Student: The target is a TetR family regulatory protein from the Terrabacteria group, with this sequence: MSPAEYSGLGDPERSIALLWGKAGTPTRGPKQRLTVERVVATAIEIADVDGLDGLSMRKVAERLGVGTMSLYTYVPAKAELVDLMLDRATGEVRRPDEGTGWRERLELFAREHWQLYHRHPWMLQVTGHRPVLGPNELRAYDDALGALAEAGLDERDMVGVVDLVEGYVRGKARNSVDSAQAERRTGVSDDQWWTARQFFWEKHFERADYPNLTRVLDADAFSRQGGAFEFGLARTLDGIARYLADRG

The starting minibinder is: MTRKEKILEKLAELIARLEAEIASGDGAPVSPELLEFLKGVRDFIKNPNATDEEYAELMEILAELASMAEENGEEEVADYMSGADDALDYWRMR

The predicted pose of the binder on its target:
Amino acid sequence: MSPAEYSGLGDPERSIALLWGKAGTPTRGPKQRLTVERVVATAIEIADVDGLDGLSMRKVAERLGVGTMSLYTYVPAKAELVDLMLDRATGEVRRPDEGTGWRERLELFAREHWQLYHRHPWMLQVTGHRPVLGPNELRAYDDALGALAEAGLDERDMVGVVDLVEGYVRGKARNSVDSAQAERRTGVSDDQWWTARQFFWEKHFERADYPNLTRVLDADAFSRQGGAFEFGLARTLDGIARYLADRG
Amino acid sequence: MTRKEKILEKLAELIARLEAEIASGDGAPVSPELLEFLKGVRDFIKNPNATDEEYAELMEILAELASMAEENGEEEVADYMSGADDALDYWRMR
């Protein structure tokens, strides 16, 4: 199942209107404090704890102390709510300072999204290939494109580099988040999981048939300490720097 | 139990509950259409060849039913609406 195929499958007219503030604002009643903004914030709090699977319009209504059907006047369905949540969360990303170079700007972009996915793991359940077309997502994307335009890349390469960096960040974040969540959900640590599979190494793994894996295992290289994200980010950006130098 | 199996089990529970409410005269005005919608969502989730176009059609029906229920003050159908909404979002995220 590819998370890239899910973003934006709700009713696009309703989703986009809500993202840009074009939907009618309810003006009635004693619930003046209820807004789309508060609904979205509450939904993020629930999803941060329970994931998107644990999110529902009913749970949001309960948390807010309102009727569930009242929420549908603010947001038409869970799919549109998730789109709003994605864009709201993307608004946490810091923008680059004026005068910073292309590499520093992409490092900020990558590090901010890395941290964002750890704050909101449910974002990793949703595709990065089909944008929700909200103001925060567009600004973050435009800032990243701008860094590459300043570096002298043509438009096609600008898109390709941002895609490369985002793919790296999402991939690393998924692994990081999945490892932490697997133990919490199953009660089984990575160590216990491998211990239960100790027989594989004794019974089915012939060291002579897999010399490179054997070297890695003997060096204990899978126990790499922190900095794996920064290592890969640096390698990715070094490659872009080399591409720029070779063209120039 | 798989996520799909949990979704289908919940839909079956909601369908049975709504059928009973209708049969006993306790249903809301929207309940007959909502029942047909819930069955449609169940069949959609079961169908391995379900399409994005079918999803979009079901999302429009959800919005129409939510509007009708809200206009008539029918909070009693909230569980059925939320259950269908959850199932459709599951399919979107599958």

All structures and binding changes here come from computational predictions, not from lab measurements.

The first mutant is M59H/A78N. Binder Met59, in helix 3, lightly brushes target Arg14, Ala77, Ala79 and Glu80, while binder Ala78, in helix 4, rests against target Thr68 and Met69. Do these edits weaken the interaction?

Tutor: Yes, the predicted interaction is far weaker, and the mutant has no reliable placement on the target. Both edits put polar groups where nonpolar ones sit, which may spoil the fit, but their effects can't be separated. The starting design remains the parent.

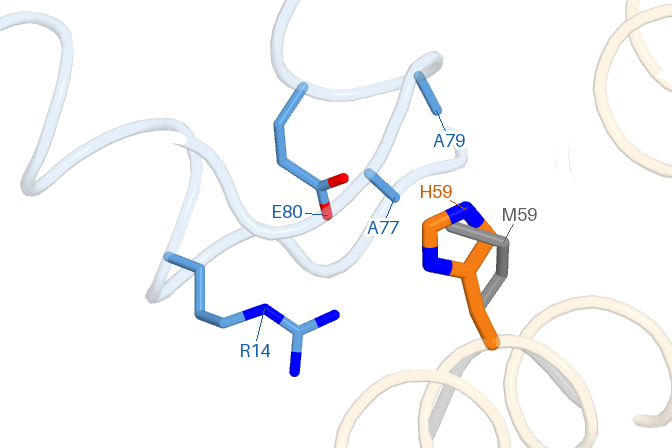
M59H overlaid on the parent's pose, with the old side chain gray, the new one orange, and target Arg14, Ala77, Ala79 and Glu80 blue. Throughout, dashed lines are the polar contacts of just the one model drawn; the text counts only contacts that most of the models share.

Student: Binder Arg92, in helix 4, hydrogen-bonds to the target's Tyr6 backbone, touches its Leu9 and Ala79, and forms a salt bridge with its Asp83. Is R92Y likely to be harmful to binding?

Tutor: Yes, it is predicted to be very harmful, and no trustworthy bound arrangement emerges. A rigid, neutral ring probably can't reproduce arginine's flexible reach and polar contacts.

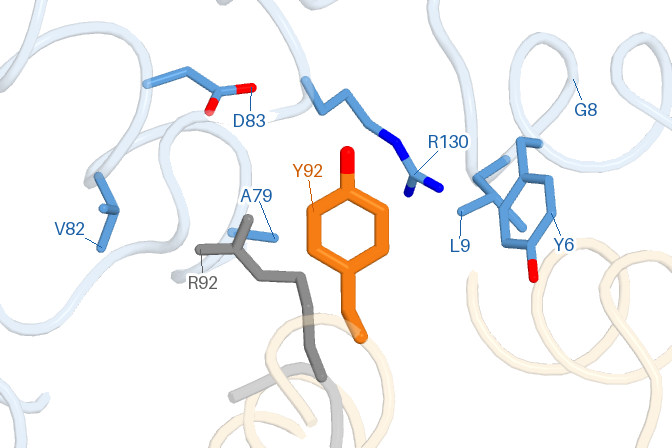
R92Y beside target Tyr6, Leu9, Ala79, Asp83 and Arg130.

Student: Binder Asp89, also in helix 4, lies against target Lys78 and pairs with its charge. Does D89F sacrifice binding strength?

Tutor: No, predicted strength improves greatly, and this mutant becomes the parent. Phe89 nestles among target Leu9, Leu52, Lys78, Ala79 and Val82. Filling this largely hydrophobic pocket appears to outweigh losing both the salt bridge and binder Arg92's contact with target Ala79.

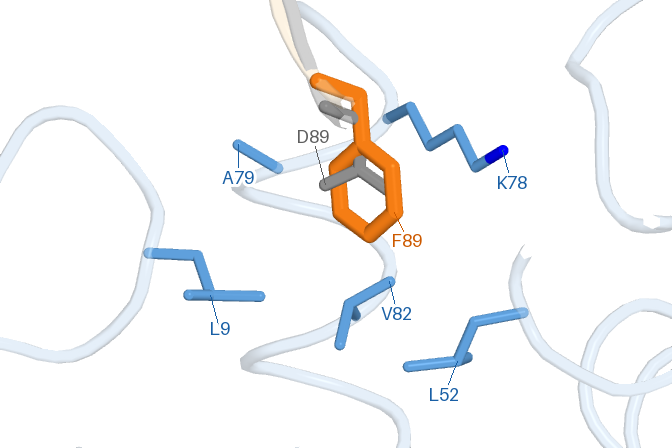
D89F among target Leu9, Leu52, Lys78, Ala79 and Val82.

Student: Binder Leu62, in helix 3, only grazes target Ala77. Would L62F be a gain or a loss for binding?

Tutor: A large predicted loss, leaving the binder's position uncertain. The ring may be hard to accommodate in this parent, though leucine's slight contact doesn't explain the result.

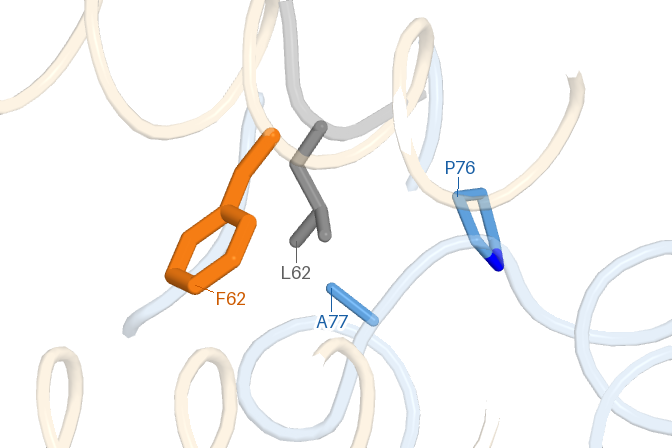
L62F overlaid on the parent's pose near target Pro76 and Ala77.

Student: Binder Phe89 sits in the target pocket lined by Leu9, Leu52 and Val82. What does F89Q do to affinity?

Tutor: It sharply reduces predicted affinity, and no dependable complex is modelled. Glutamine's polar amide is presumably a poor partner for those nonpolar side chains.

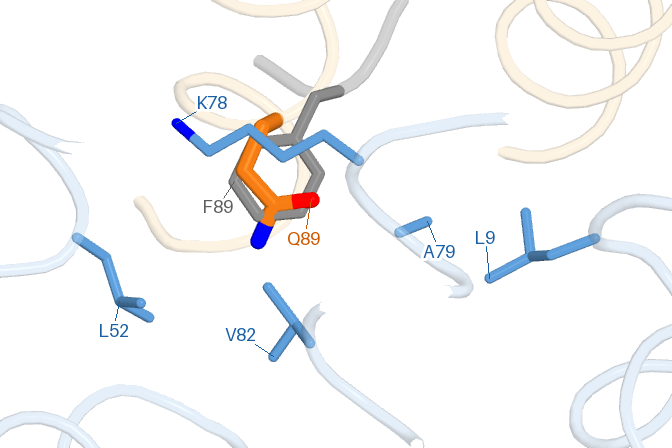
F89Q with target Leu9, Leu52, Lys78, Ala79 and Val82.

Student: Does F89M, which replaces that same ring with methionine, weaken the interaction?

Tutor: Yes, it greatly weakens the modelled interaction. Met89 still touches target Lys78, Ala79 and Val82 but misses Leu9 and Leu52, although binder Met93 picks up the latter. Hydrophobicity alone seems insufficient, and the ring's breadth and rigidity probably matter. The parent keeps Phe89.

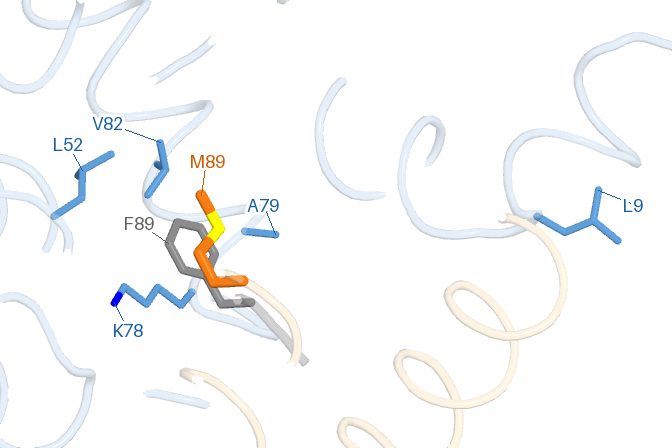
F89M amid target Leu9, Leu52, Lys78, Ala79 and Val82.

Student: In the current parent, binder Arg92 lies near target Arg130, another positive charge. Is R92M likely to be harmful?

Tutor: Yes, the predicted harm is severe, with no convincing placement of the binder. Removing a repulsion might sound helpful, so that contact doesn't explain it. Since tyrosine also fares badly here, arginine's charge or hydrogen bonding may be important.

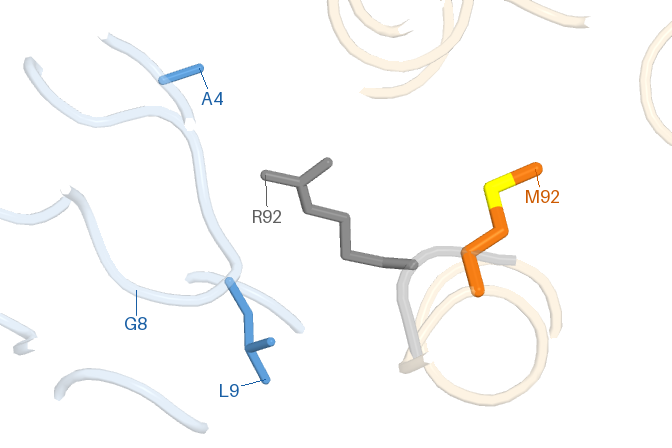
R92M overlaid on the parent's pose near target Ala4, Gly8 and Leu9.

Student: Binder Glu70, in helix 3, touches target Thr73, and binder Asp79, in helix 4, just reaches target Arg58. Does E70I/D79W sacrifice binding strength?

Tutor: No, computed strength improves, and both edits join the parent. Ile70 meets target Met69 and Tyr72, Trp79 lies against target Arg58, and binder Asp85 gains packing with target Tyr72. Isoleucine plausibly suits that nonpolar patch, and aromatic rings often pair well with arginine, but neither edit can be credited alone.

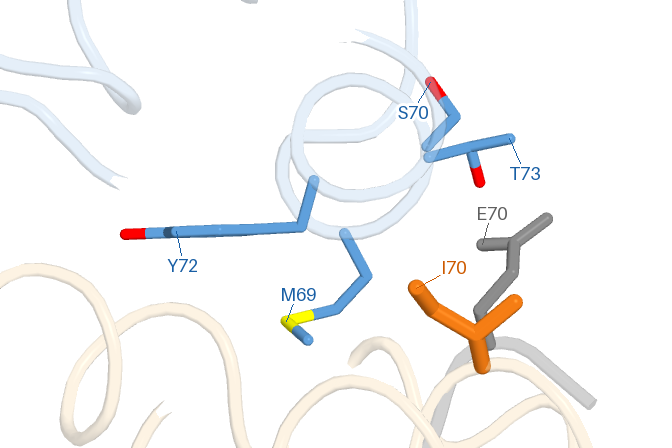
E70I beside target Met69, Ser70, Tyr72 and Thr73.

Student: In helix 3, binder Leu62 and Ala63 make only glancing contact with target Ala77 and Arg14, respectively. Would L62F/A63Y be a gain or a loss?

Tutor: A predicted gain, so this is the new parent. Phe62 contacts target Tyr72 and Ala77. Tyr63 fits against target Asp11, Arg14, Pro76 and Glu80, hydrogen-bonding to that glutamate. Binder Glu60 also gains a salt bridge to target Arg14, while binder Ala66 loses its packing with target Tyr72.

Tyrosine's ring and hydroxyl seem suited to this partly charged surface. L62F alone does badly in an earlier parent, so its effect probably depends on its surroundings, whether Tyr63 or the intervening E70I/D79W.

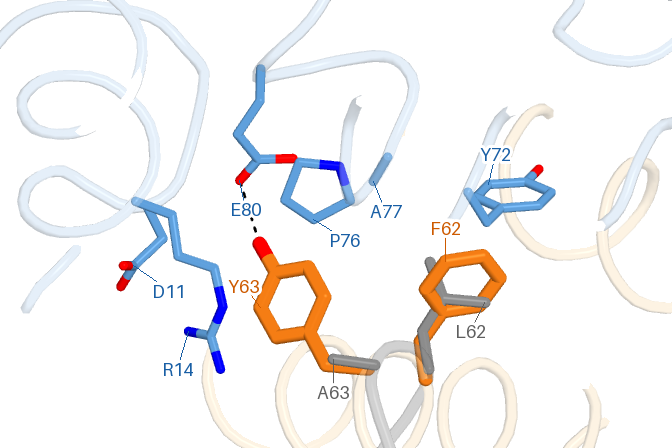
L62F/A63Y with target Asp11, Arg14, Tyr72, Pro76, Ala77 and Glu80.

Student: Binder Ala66, in helix 3, skims target Met69, and binder Asp86, in helix 4, forms a salt bridge with target Lys78. What does A66V/D86E do to affinity?

Tutor: It leaves predicted affinity about the same, so the parent stays. Val66 touches target Tyr72, while Glu86 keeps the salt bridge and lies against target Ser56 and Lys78. These conservative edits seem tolerated, but added contacts don't guarantee a benefit.

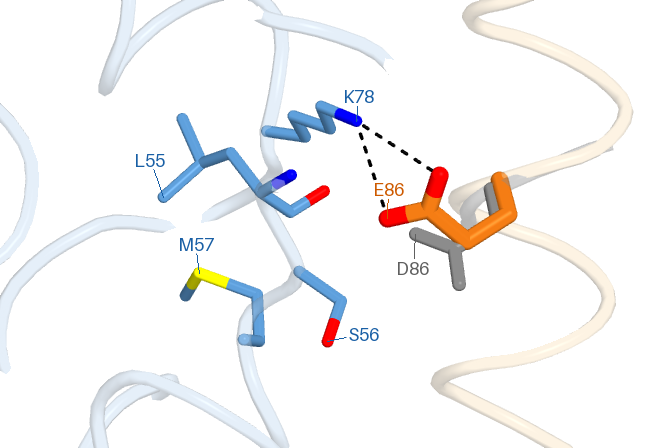
D86E near target Leu55, Ser56, Met57 and Lys78.

Student: Binder Phe89 occupies its pocket, and Met93, a turn along helix 4, touches target Leu9, Gln125 and Val126. Does F89M/M93R weaken the interaction?

Tutor: Yes, the computed interaction is much weaker. Met89 loses target Leu52, while Arg93 trades methionine's contacts for that leucine and a salt bridge to target Asp53. F89M is damaging alone in an earlier parent and could account for this, so M93R's own effect is unclear.

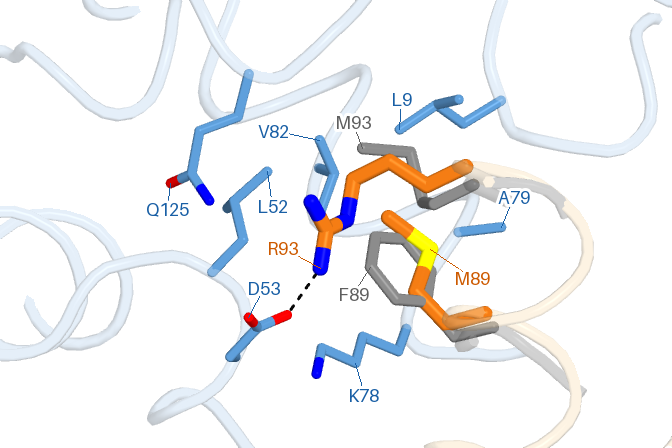
F89M/M93R with target Leu9, Leu52, Asp53, Lys78, Val82 and Gln125.

Student: Binder Tyr55, in helix 3, has only faint contact with target Leu9 and Ala79. Is Y55V likely to be harmful?

Tutor: Yes, it is expected to be very harmful, and the binder can't be placed reliably. Such light contacts don't explain that. Tyrosine may support the binder's own fold, and valine is both smaller and less suited to a helix.

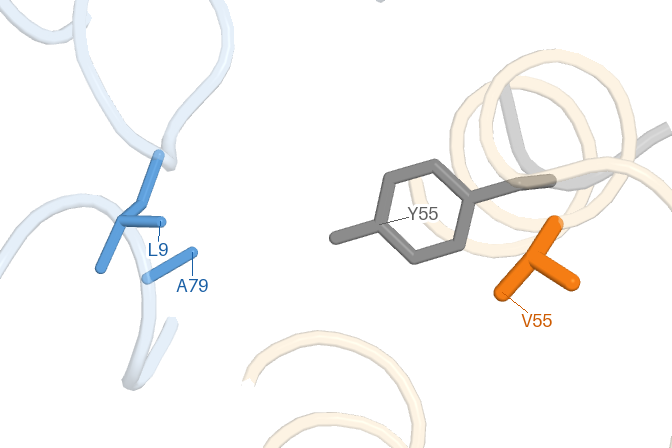
Y55V overlaid on the parent's pose beside target Leu9 and Ala79.

Student: Binder Glu75, in helix 4, touches target Gly67 and Met69 and hydrogen-bonds to the backbone of target Thr68 and Met69. Does E75K sacrifice binding strength?

Tutor: No, predicted strength is roughly preserved, though the parent keeps Glu75. Lys75 loses the hydrogen bonds and merely brushes target Met69. Those bonds may contribute little overall, perhaps because water can replace them.

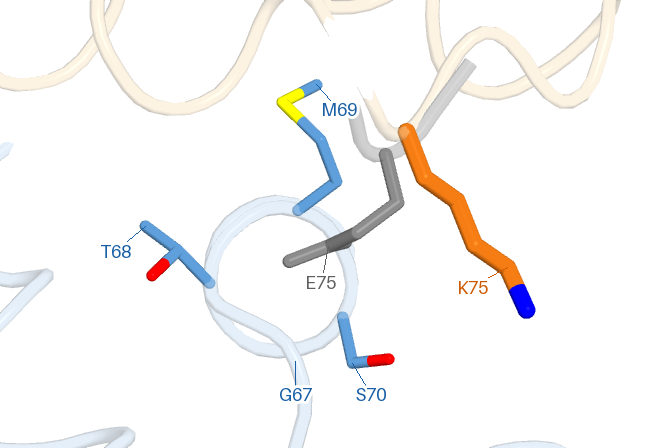
E75K near target Gly67, Thr68, Met69 and Ser70.

Student: In helix 3, binder Ala66 grazes target Met69, and binder Ile70 rests on target Met69 and Tyr72. Would A66R/I70K be a gain or a loss?

Tutor: A large predicted loss, with no credible bound arrangement. Long, positively charged side chains probably suit this nonpolar patch poorly, though either edit could be responsible.

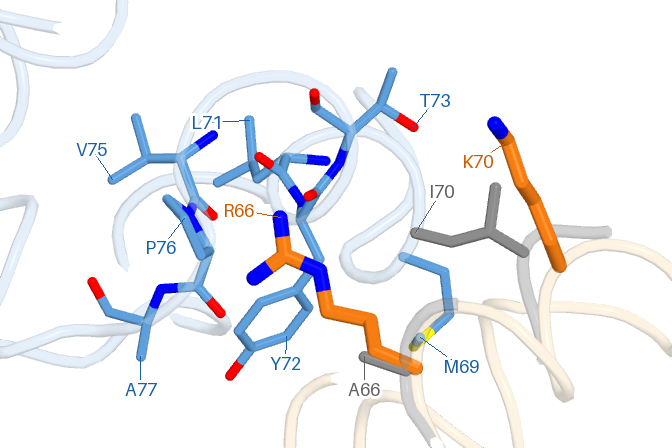
A66R/I70K overlaid on the parent's pose near target Met69, Tyr72, Thr73 and Pro76.

Student: Which design is best overall?

Tutor: The parent carrying L62F/A63Y/E70I/D79W/D89F. It is predicted to bind far better than the start, with a confidently modelled interface. Its sequence is: MTRKEKILEKLAELIARLEAEIASGDGAPVSPELLEFLKGVRDFIKNPNATDEEYAELMEIFYELASMAIENGEEEVAWYMSGADDALFYWRMR

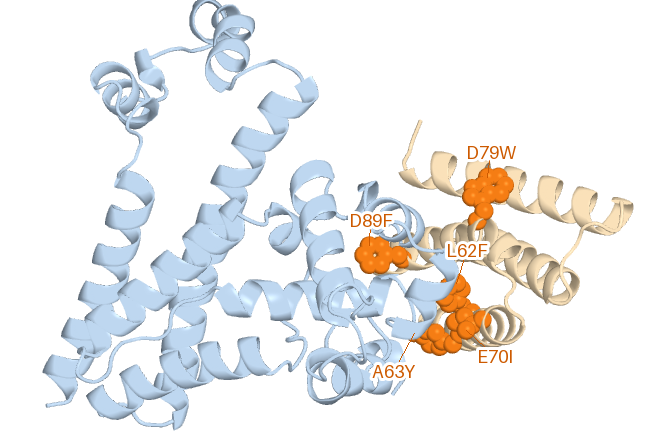
The whole final complex, with the target pale blue, the binder pale orange, and side chains that differ from the start as orange spheres.

Student: What does this target want from a binder?

Tutor: The predictions favor hydrophobic and aromatic side chains at particular sites on binder helices 3 and 4. The clearest is Phe89, in the target pocket around Leu9, Leu52 and Val82, where aspartate, glutamine and even methionine do much worse.

They also favor binder Ile70 against target Met69 and Tyr72, together with binder Trp79 on target Arg58. Likewise, they favor binder Phe62 against target Tyr72 and Ala77, together with binder Tyr63 hydrogen-bonded to target Glu80. Each of these is supported only as a pair.

Around that core, the predictions favor keeping binder Tyr55 and Arg92, the latter hydrogen-bonding to the backbone of target Gly8 and Leu9 in the final model. Binder Asp85 and Asp86 supply polar contacts to target Lys78. There appears to be room for E75K or the conservative A66V/D86E. The changes to avoid, besides replacing Phe89, are the polar pair M59H/A78N, the positive pair A66R/I70K, and Phe62 without its accompanying edits.